# Mutating a minibinder against a CarD-like protein

The target was a CarD-like protein from Butyrivibrio, possibly a single domain of it. Its binding site combined an exposed β-strand with neighboring loops bearing both hydrophobic and charged side chains.

Target sequence: MFQINDLVVYGKNGVCSVKGIGTLSLINNDRIYYTLVPVYNKEEIIYAPVENGRIVMREVISREDAKELIDIFPDLEETVVADERDRENCYKQTLLGCNCEKLASMIKTIYNRKCKRISEGKKVTVVDEKYFRQAEEQLFGELAFALDVDKTKISEMISERF

Starting binder, 79 residues: NLAGDFDPNDPDVRLARTIRIMGDSPPSDAKVKLYEIERRGRRPYVIEIPTDVPDADAVASSLARQAERAGIPYRIIRA

The predicted pose of the binder on its target:
């Protein structure tokens, strides 16, 4: 499916380059693995099974789609959580799904929740802080890569659309 | 001499490689870490293999053989 030198999103590991395809001499099995190197962490190697049903592996968002997502960011609908007891799991599933628009909606949702809580004299919840940081790292890393800009630029570009 | 205490924060120690092998089970944060140590013009390895790395014994044996074929002194730490 993917070839050597392809750029892929691999779960929460973000954008990776495919450096190899084959069996691993490192271990005793006959499975075929991708050799993945995260673009933001060159000393890390990830061996991912080619037959993998648990972790999302997909192409990186296109430059055009990345620009569009940033442009529509203020118009995104917030994530709806019907039962607050499910909020953390909903965030976890959004991170695992690796869908850029859903990650963007999640980021917007948590930001608005933080602003509302602060306006009411309340502290931001631990769950919201944790998953906001993870969602930003995952989405902004991919967008920054697709647009060939520094990660800090993504936040600025989004802010400019409000 | 690779005997004695290993300190990953020593200025002569460089993290050269981190390796994760993904399996069928939910992944842990377990990583094989390969440190390169500058010692009097030599560059021995310290290879840290957490016990929860998949197939850790095979990984240890394979990395040991690779270092031996390269003529590189090494020490394996099982954590």
């Amino acid at each position: 499916m993917f070839q050597i030198n392809d750029l892929v999103v691999y779960g929460k590991n973000g954008v990776c380059s495919v450096k190899g395809i084959g069996t691993l001499s490192l271990i005793n099995n006959d499975r075929i693995y991708y050799t993945l190197v995260p673009v933001y962490n060159k000393e890390e190697i990830i061996y991912a099974p080619v037959e993998n049903g648990r972790i999302v592996m997909r192409e990186v968002i296109s430059r055009e789609d990345a620009k569009e997502l940033i442009d529509i960011f203020p118009d995104l609908e917030e994530t709806v959580v019907a039962d607050e007891r499910d909020r953390e799991n909903c965030y976890k599933q959004t991170l695992l799904g690796c869908n850029c628009e859903k990650l963007a909606s999640m980021i917007k949702t948590i930001y608005n929740r933080k602003c509302k809580r602060i306006s009411e004299g309340k502290k931001v919840t631990v769950v919201d802080e944790k998953y906001f940081r993870q969602a930003e790292e995952q989405l902004f890393g991919e967008l920054a890569f697709a647009l060939d800009v520094d990660k800090t630029k993504i936040s600025e570009m989004i802010s400019e659309r409000f | 001499n690779l005997a004695g205490d290993f300190d990953p924060n020593d200025p002569d120690v460089r993290l050269a490689r981190t390796i994760r092998i993904m399996g069928d089970s939910p992944p842990s944060d377990a990583k094989v870490k390969l440190y390169e140590i500058e010692r009097r013009g030599r560059r021995p390895y310290v290879i840290e293999i957490p016990t929860d790395v998949p197939d850790a014994d095979a990984v240890a044996s394979s990395l040991a053989r690779q270092a031996e074929r390269a003529g590189i002194p090494y020490r394996i730490i099982r954590a």

All structures and binding outcomes were computed, and none was measured.

In the starting model, the binder's first strand paired with the target, Thr18, Arg20 and the loop residue Met22 making backbone hydrogen bonds along target Glu43, Ile45 and Tyr47. The binder's helix lay against target Leu26 and Ile27. Each mutant was made from, and compared with, the best design so far, called the current lead.

## M22L and D24E

With M22L and D24E, predicted binding weakened sharply. Binder Met22 had nestled among target Tyr10, Ile46, Tyr47 and Ala48, while Asp24 formed a salt bridge with target Arg31. The mutant could not be placed reliably, so its contacts were unknown. Branched leucine may have fitted less well than flexible methionine, but the pair did not separate the two effects. Neither mutation was kept.

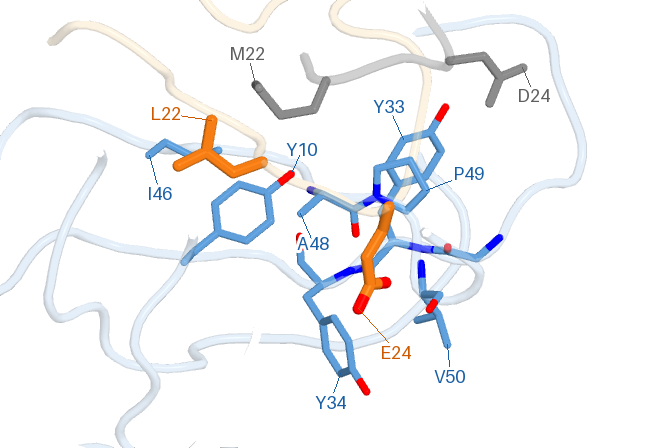
M22L and D24E laid onto the earlier pose near target Tyr10, Tyr33, Ile46 and Ala48, with old side chains gray, new ones orange and target residues blue. Throughout, dashed lines are the polar contacts of just the one model drawn; some don't hold up in repeat predictions, and the text doesn't count them.

## R17E

On the matter of R17E, modelled binding suffered badly, and the mutation was dropped. Arg17, in the binder's first strand, had hydrogen-bonded to the backbone of target Lys42 and rested against Ile45. Glutamate kept only the Ile45 contact, and binder Asp55 lost its hydrogen bond to target Asn28. A carboxylate cannot donate hydrogen bonds as arginine does, and it may also have been repelled by target Glu43.

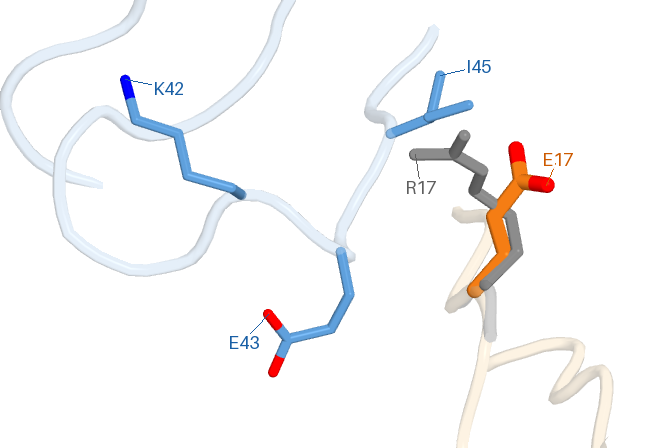
R17E beside target Lys42, Glu43 and Ile45.

## D24N and A58I

In this model, D24N and A58I appeared to leave the binder much worse at binding the target. Asparagine removed the loop charge that had paired with target Arg31. Isoleucine put a bulky, β-branched side chain on the helix, where Ala58 had only grazed target Leu26, Ile27 and Asn28. No trustworthy arrangement emerged to show which change mattered, and both were discarded.

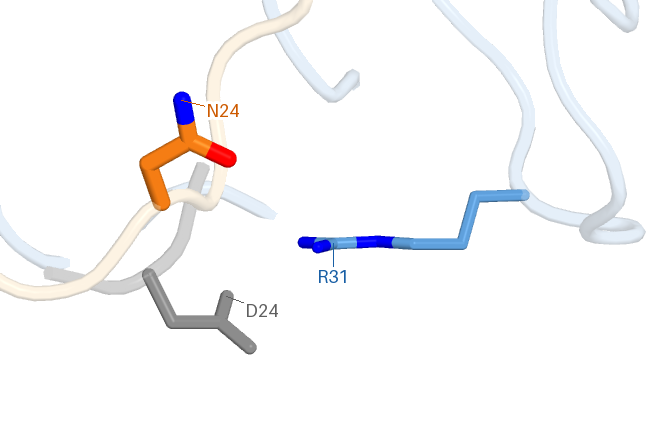
D24N laid onto the earlier pose, with target Arg31.

## P27K

With P27K, computed binding fell steeply, so the current lead stood. Binder Pro27, a loop residue, had brushed target Ile55, whereas lysine found no lasting partner. The binder shifted: its Asp5 gained hydrogen bonds to target Ser25, but its Arg17 left target Ile45 and its Asp55 left target Ile27 and Asn28. Proline restricts the backbone and may have held this loop in a useful shape.

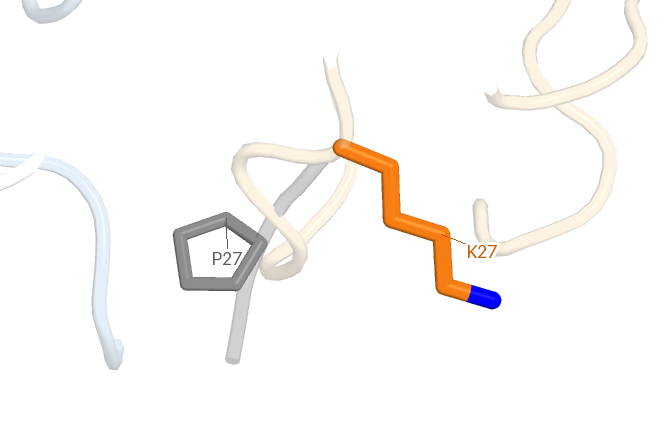
P27K, with the old binder laid onto the new pose and no target residue close enough to draw.

## K31F and P44S

As for K31F and P44S, predicted binding improved, and this mutant became the current lead. Lys31, in the binder's second strand, had lightly touched target Glu44, but neither Phe31 nor Ser44, in the third strand, contacted the target consistently. Elsewhere, binder Ile21 gained packing against target Tyr33 and Tyr47, and Gly23 gained a backbone hydrogen bond to target Arg54. Binder Met22 lost its packing with target Tyr47, and Asp55 its bond to target Asn28. The benefit was probably indirect and could not be assigned to either mutation.

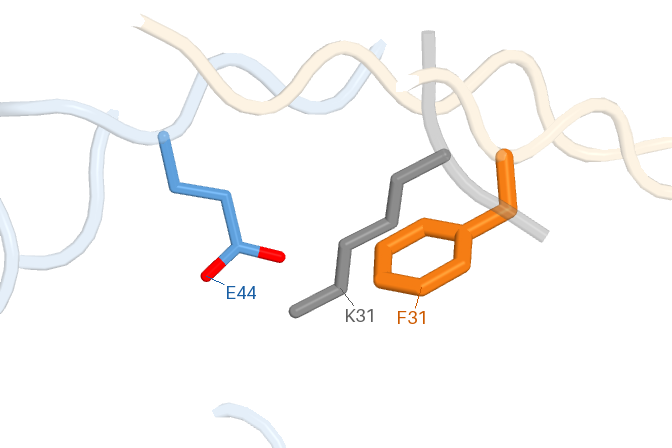
K31F near target Glu44.

## V59A

In the model, V59A appeared to make the binder better at binding, and it was carried forward. In the current lead, Val59 on the helix had no stable target contact, whereas alanine sat against target Leu26. Binder Ile19 also reached that leucine, and binder Ser62 hydrogen-bonded to its backbone. Alanine is smaller than valine and favors helices, so it may have let the helix settle against the target loop.

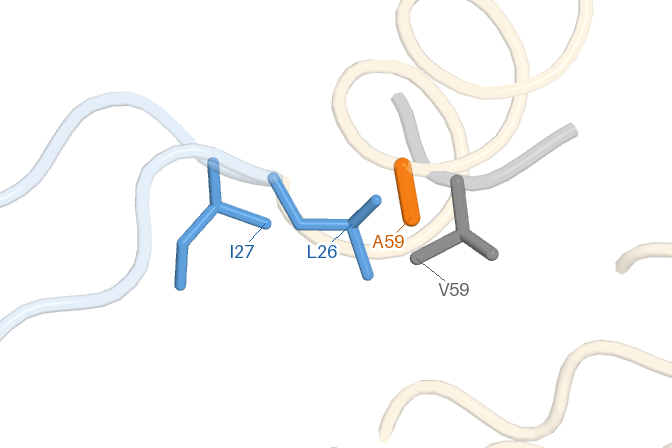
V59A beside target Leu26 and Ile27.

## S61D

With S61D, expected binding weakened greatly, and serine was retained. Neither side chain at this helix position engaged the target steadily. Binder Thr18, Ile19 and Ile21 lost packing against target Glu44, Leu26 and Leu24, respectively, although binder Met22 and Ala58 gained contacts. Aspartate is a poor helix former and may have disturbed the fold, but no direct contact explained the loss.

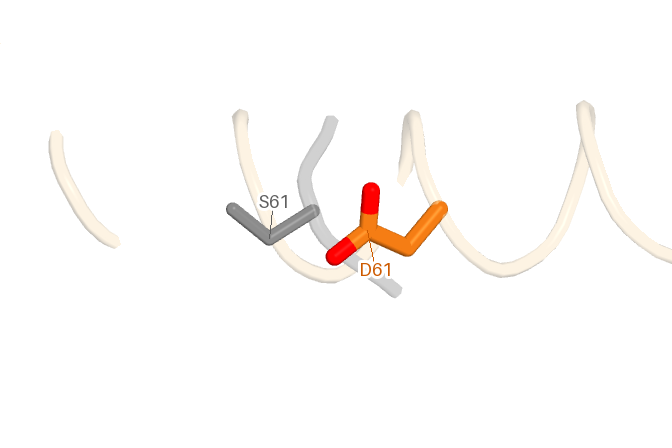
S61D, with no target residue near enough to show.

## D55R

In the case of D55R, modelled binding suffered heavily, and the mutation was rejected. Arginine lay against target Ile27, as aspartate had. However, binder Ile19 lost target Leu26, Ile21 lost target Tyr33, and Ala58 slid from target Ile27 to Leu26. A longer, oppositely charged side chain early in the helix may have unsettled this hydrophobic packing.

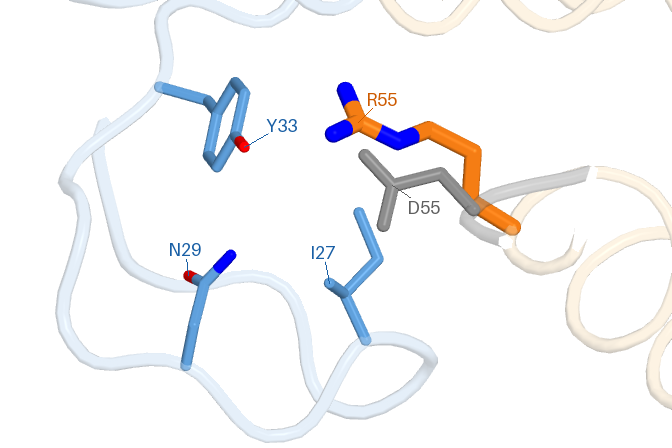
D55R with target Ile27, Asn29 and Tyr33.

## A16V and P50F

In this model, A16V and P50F appeared to strengthen binding, and both entered the current lead. Binder position 16, in the first strand, skimmed target Glu43 before and after, while loop position 50 had no consistent target partner. Binder Arg17 gained a hydrogen bond to the backbone of target Glu43, and Ala58 met target Leu26. In exchange, binder Ile19 lost that leucine, and Arg20 lost its bond to target Asn13 and its packing against Glu44. These trades did not clearly explain the gain.

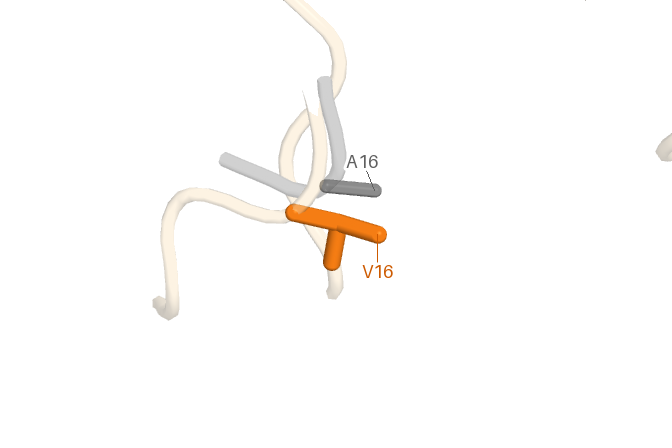
A16V, with no target residue within drawing range.

## P26A and A58K

With P26A and A58K, predicted binding held steady, and the current lead stayed. Binder Pro26 had leaned on target Arg54, which alanine scarcely reached. On the helix, Lys58 contacted target Ile27 where alanine had contacted Leu26. Lysine's long aliphatic stem may have supplied comparable packing, although opposing effects of the two mutations could not be excluded.

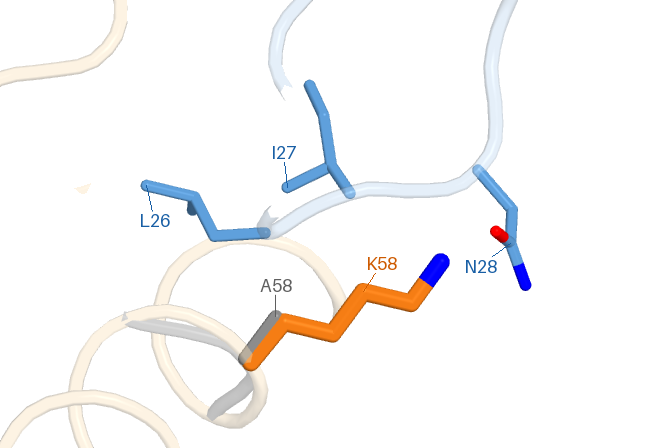
A58K beside target Leu26, Ile27 and Asn28.

## R17H and I21F

On the matter of R17H and I21F, computed binding suffered severely, and neither was adopted. Binder His17 touched target Ile45 and Tyr47 but lacked arginine's hydrogen bond to Glu43. Binder Ile21 had fitted among target Ile27, Tyr33 and Tyr47, whereas phenylalanine reached only Ile27. The binder moved, and its Arg14 gained a salt bridge to target Glu43, while its Thr18 lost a backbone bond to that residue and its Arg20 lost the salt bridge to target Glu44. Either the bulky ring or the loss of arginine could have strained the strand pairing.

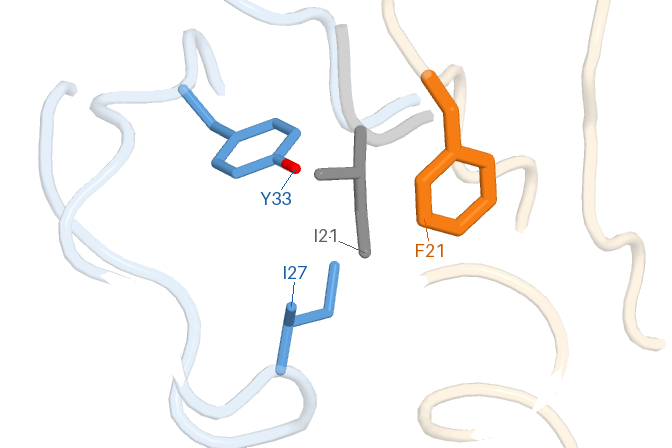
I21F with target Ile27 and Tyr33, the old binder laid onto the new pose.

## R20L

In this model, R20L appeared to leave binding no better or worse, and it was not kept. Leucine gave up the salt bridge to target Glu44 but packed against Glu44 and Ile46 and preserved the backbone bonds to Ile45 and Tyr47. This strand position therefore seemed to depend more on pairing and nonpolar contact than on charge.

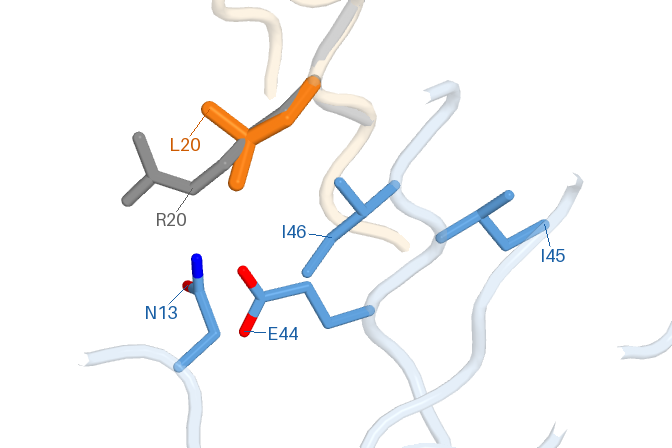
R20L among target Asn13, Glu44, Ile45 and Ile46.

## V16A and F50V

With V16A and F50V, expected binding was essentially unchanged, so the current lead remained. The restored binder Ala16 grazed target Glu43 as valine had, and Val50, like phenylalanine, made no lasting target contact. Neither Val16 nor Phe50 thus seemed essential, suggesting that the earlier gain came from removing the binder's Pro50, perhaps by freeing its loop.

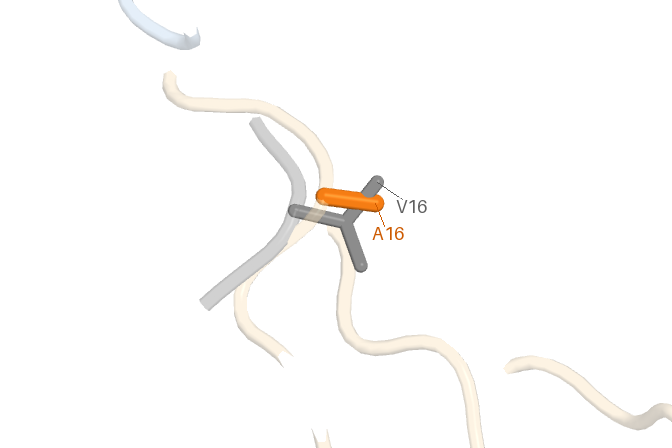
V16A, with no target residue close enough to appear.

## A58P

As for A58P, predicted binding deteriorated markedly, and alanine was retained. Proline lost alanine's contact with target Leu26. Binder Asp55 also left target Ile27, and Arg17 lost its bond to target Glu43, despite new contacts from binder residues 20 to 22. Proline lacks the amide hydrogen used in helical hydrogen bonding and probably distorted the helix where it met the target.

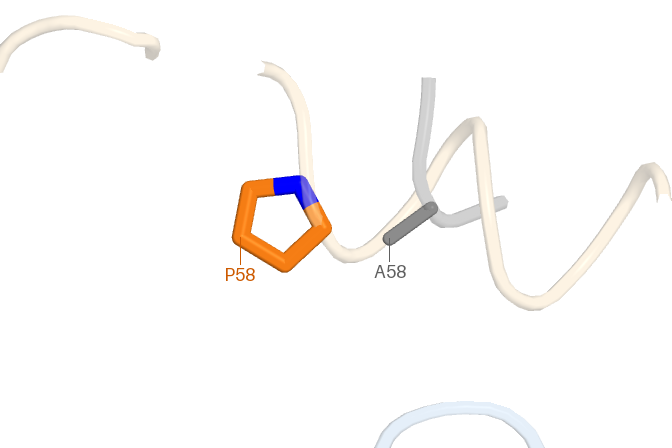
A58P, with the old binder laid onto the new pose and no target residue near enough to draw.

## D24W

In the model, D24W appeared to leave the binder about as good at binding as before. Tryptophan replaced the salt bridge to target Arg31 with packing against Arg31, Glu51 and Asn52, plus a backbone hydrogen bond to Asn52. Binder Arg17 lost its bond to target Glu43. The broad ring may have compensated for the missing charge, but the mutation was not carried forward.

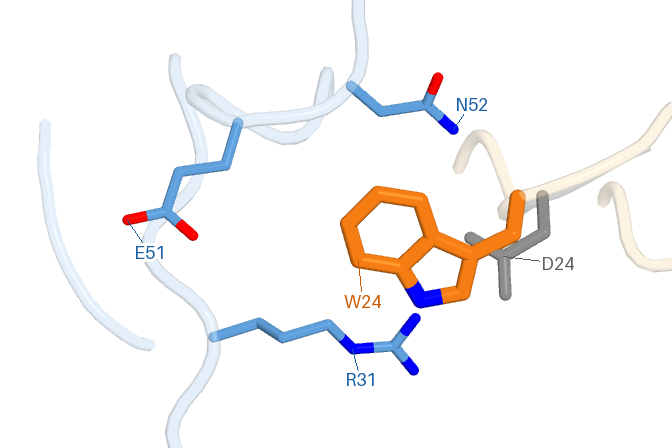
D24W beside target Arg31, Glu51 and Asn52.

## L15N and A58Q

With L15N and A58Q, computed binding held level, leaving the current lead in place. In the binder's first strand, Asn15 lost leucine's faint contact with target Glu43. On the helix, Gln58 exchanged target Leu26 for Ile27 and Asn28, hydrogen-bonding to the latter's backbone. Binder Ile21, Asp24 and Ser62 also gained contacts. Glutamine suits helices and seemed to be accommodated, yet the added contacts brought no net predicted benefit.

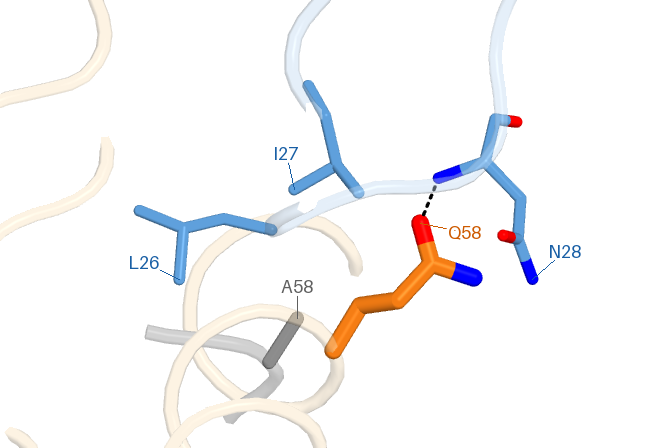
A58Q with target Leu26, Ile27 and Asn28.

## D24E

On the matter of D24E alone, modelled binding was practically unaffected, and aspartate stayed. Glutamate lost the salt bridge to target Arg31 and only brushed Arg31 and Arg54, while binder Arg17 lost its bond to target Glu43. The salt bridge thus seemed dispensable. This pointed to M22L as the likelier cause of the earlier double mutant's decline, although that pair had been made in a different background.

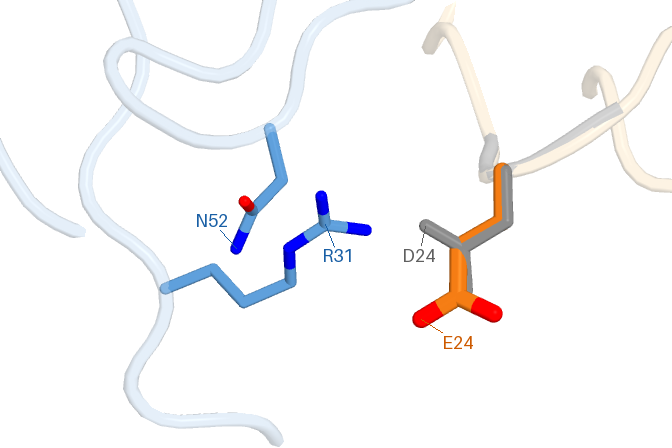
D24E near target Arg31 and Asn52.

## The resulting design

The best design carried A16V, K31F, P44S, P50F and V59A. It was predicted to bind far better than the starting binder, and its interface was modelled with confidence.

Final sequence: NLAGDFDPNDPDVRLVRTIRIMGDSPPSDAFVKLYEIERRGRRSYVIEIFTDVPDADAAASSLARQAERAGIPYRIIRA

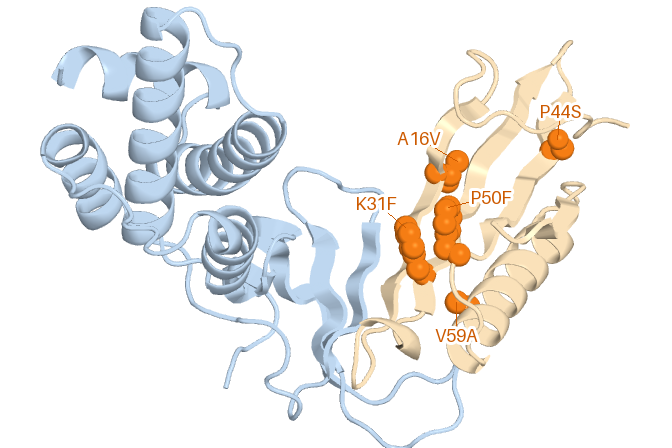
The whole final complex, with the target pale blue, the binder pale orange and side chains that differ from the start as orange spheres.

## What the target wanted from a binder

The predictions favored a strand paired with target Glu43, Ile45 and Tyr47 through the backbones of binder residues 18, 20 and 22. Around it, they favored binder Arg17 beside target Glu43 and a set of hydrophobic side chains: Ile19 against target Tyr47, Ile21 among target Ile27, Tyr33 and Tyr47, and flexible Met22 against target Tyr10, Ile46 and Ala48. The preferences at 21 and 22 rested on double mutants, and position 19 was never varied.

On the binder's helix, the predictions preferred aspartate to arginine at 55 and alanine to valine at 59. Position 58 accepted alanine and, in double mutants, lysine or glutamine. The salt bridges were negotiable, since binder position 20 tolerated leucine and position 24 tolerated tryptophan or glutamate. Mutations away from the interface also appeared to help, probably by adjusting the binder's shape.

The changes to avoid in the binder, according to the predictions, were a negative charge at 17, lysine in place of Pro27, and helix-disrupting residues such as proline at 58 or aspartate at 61.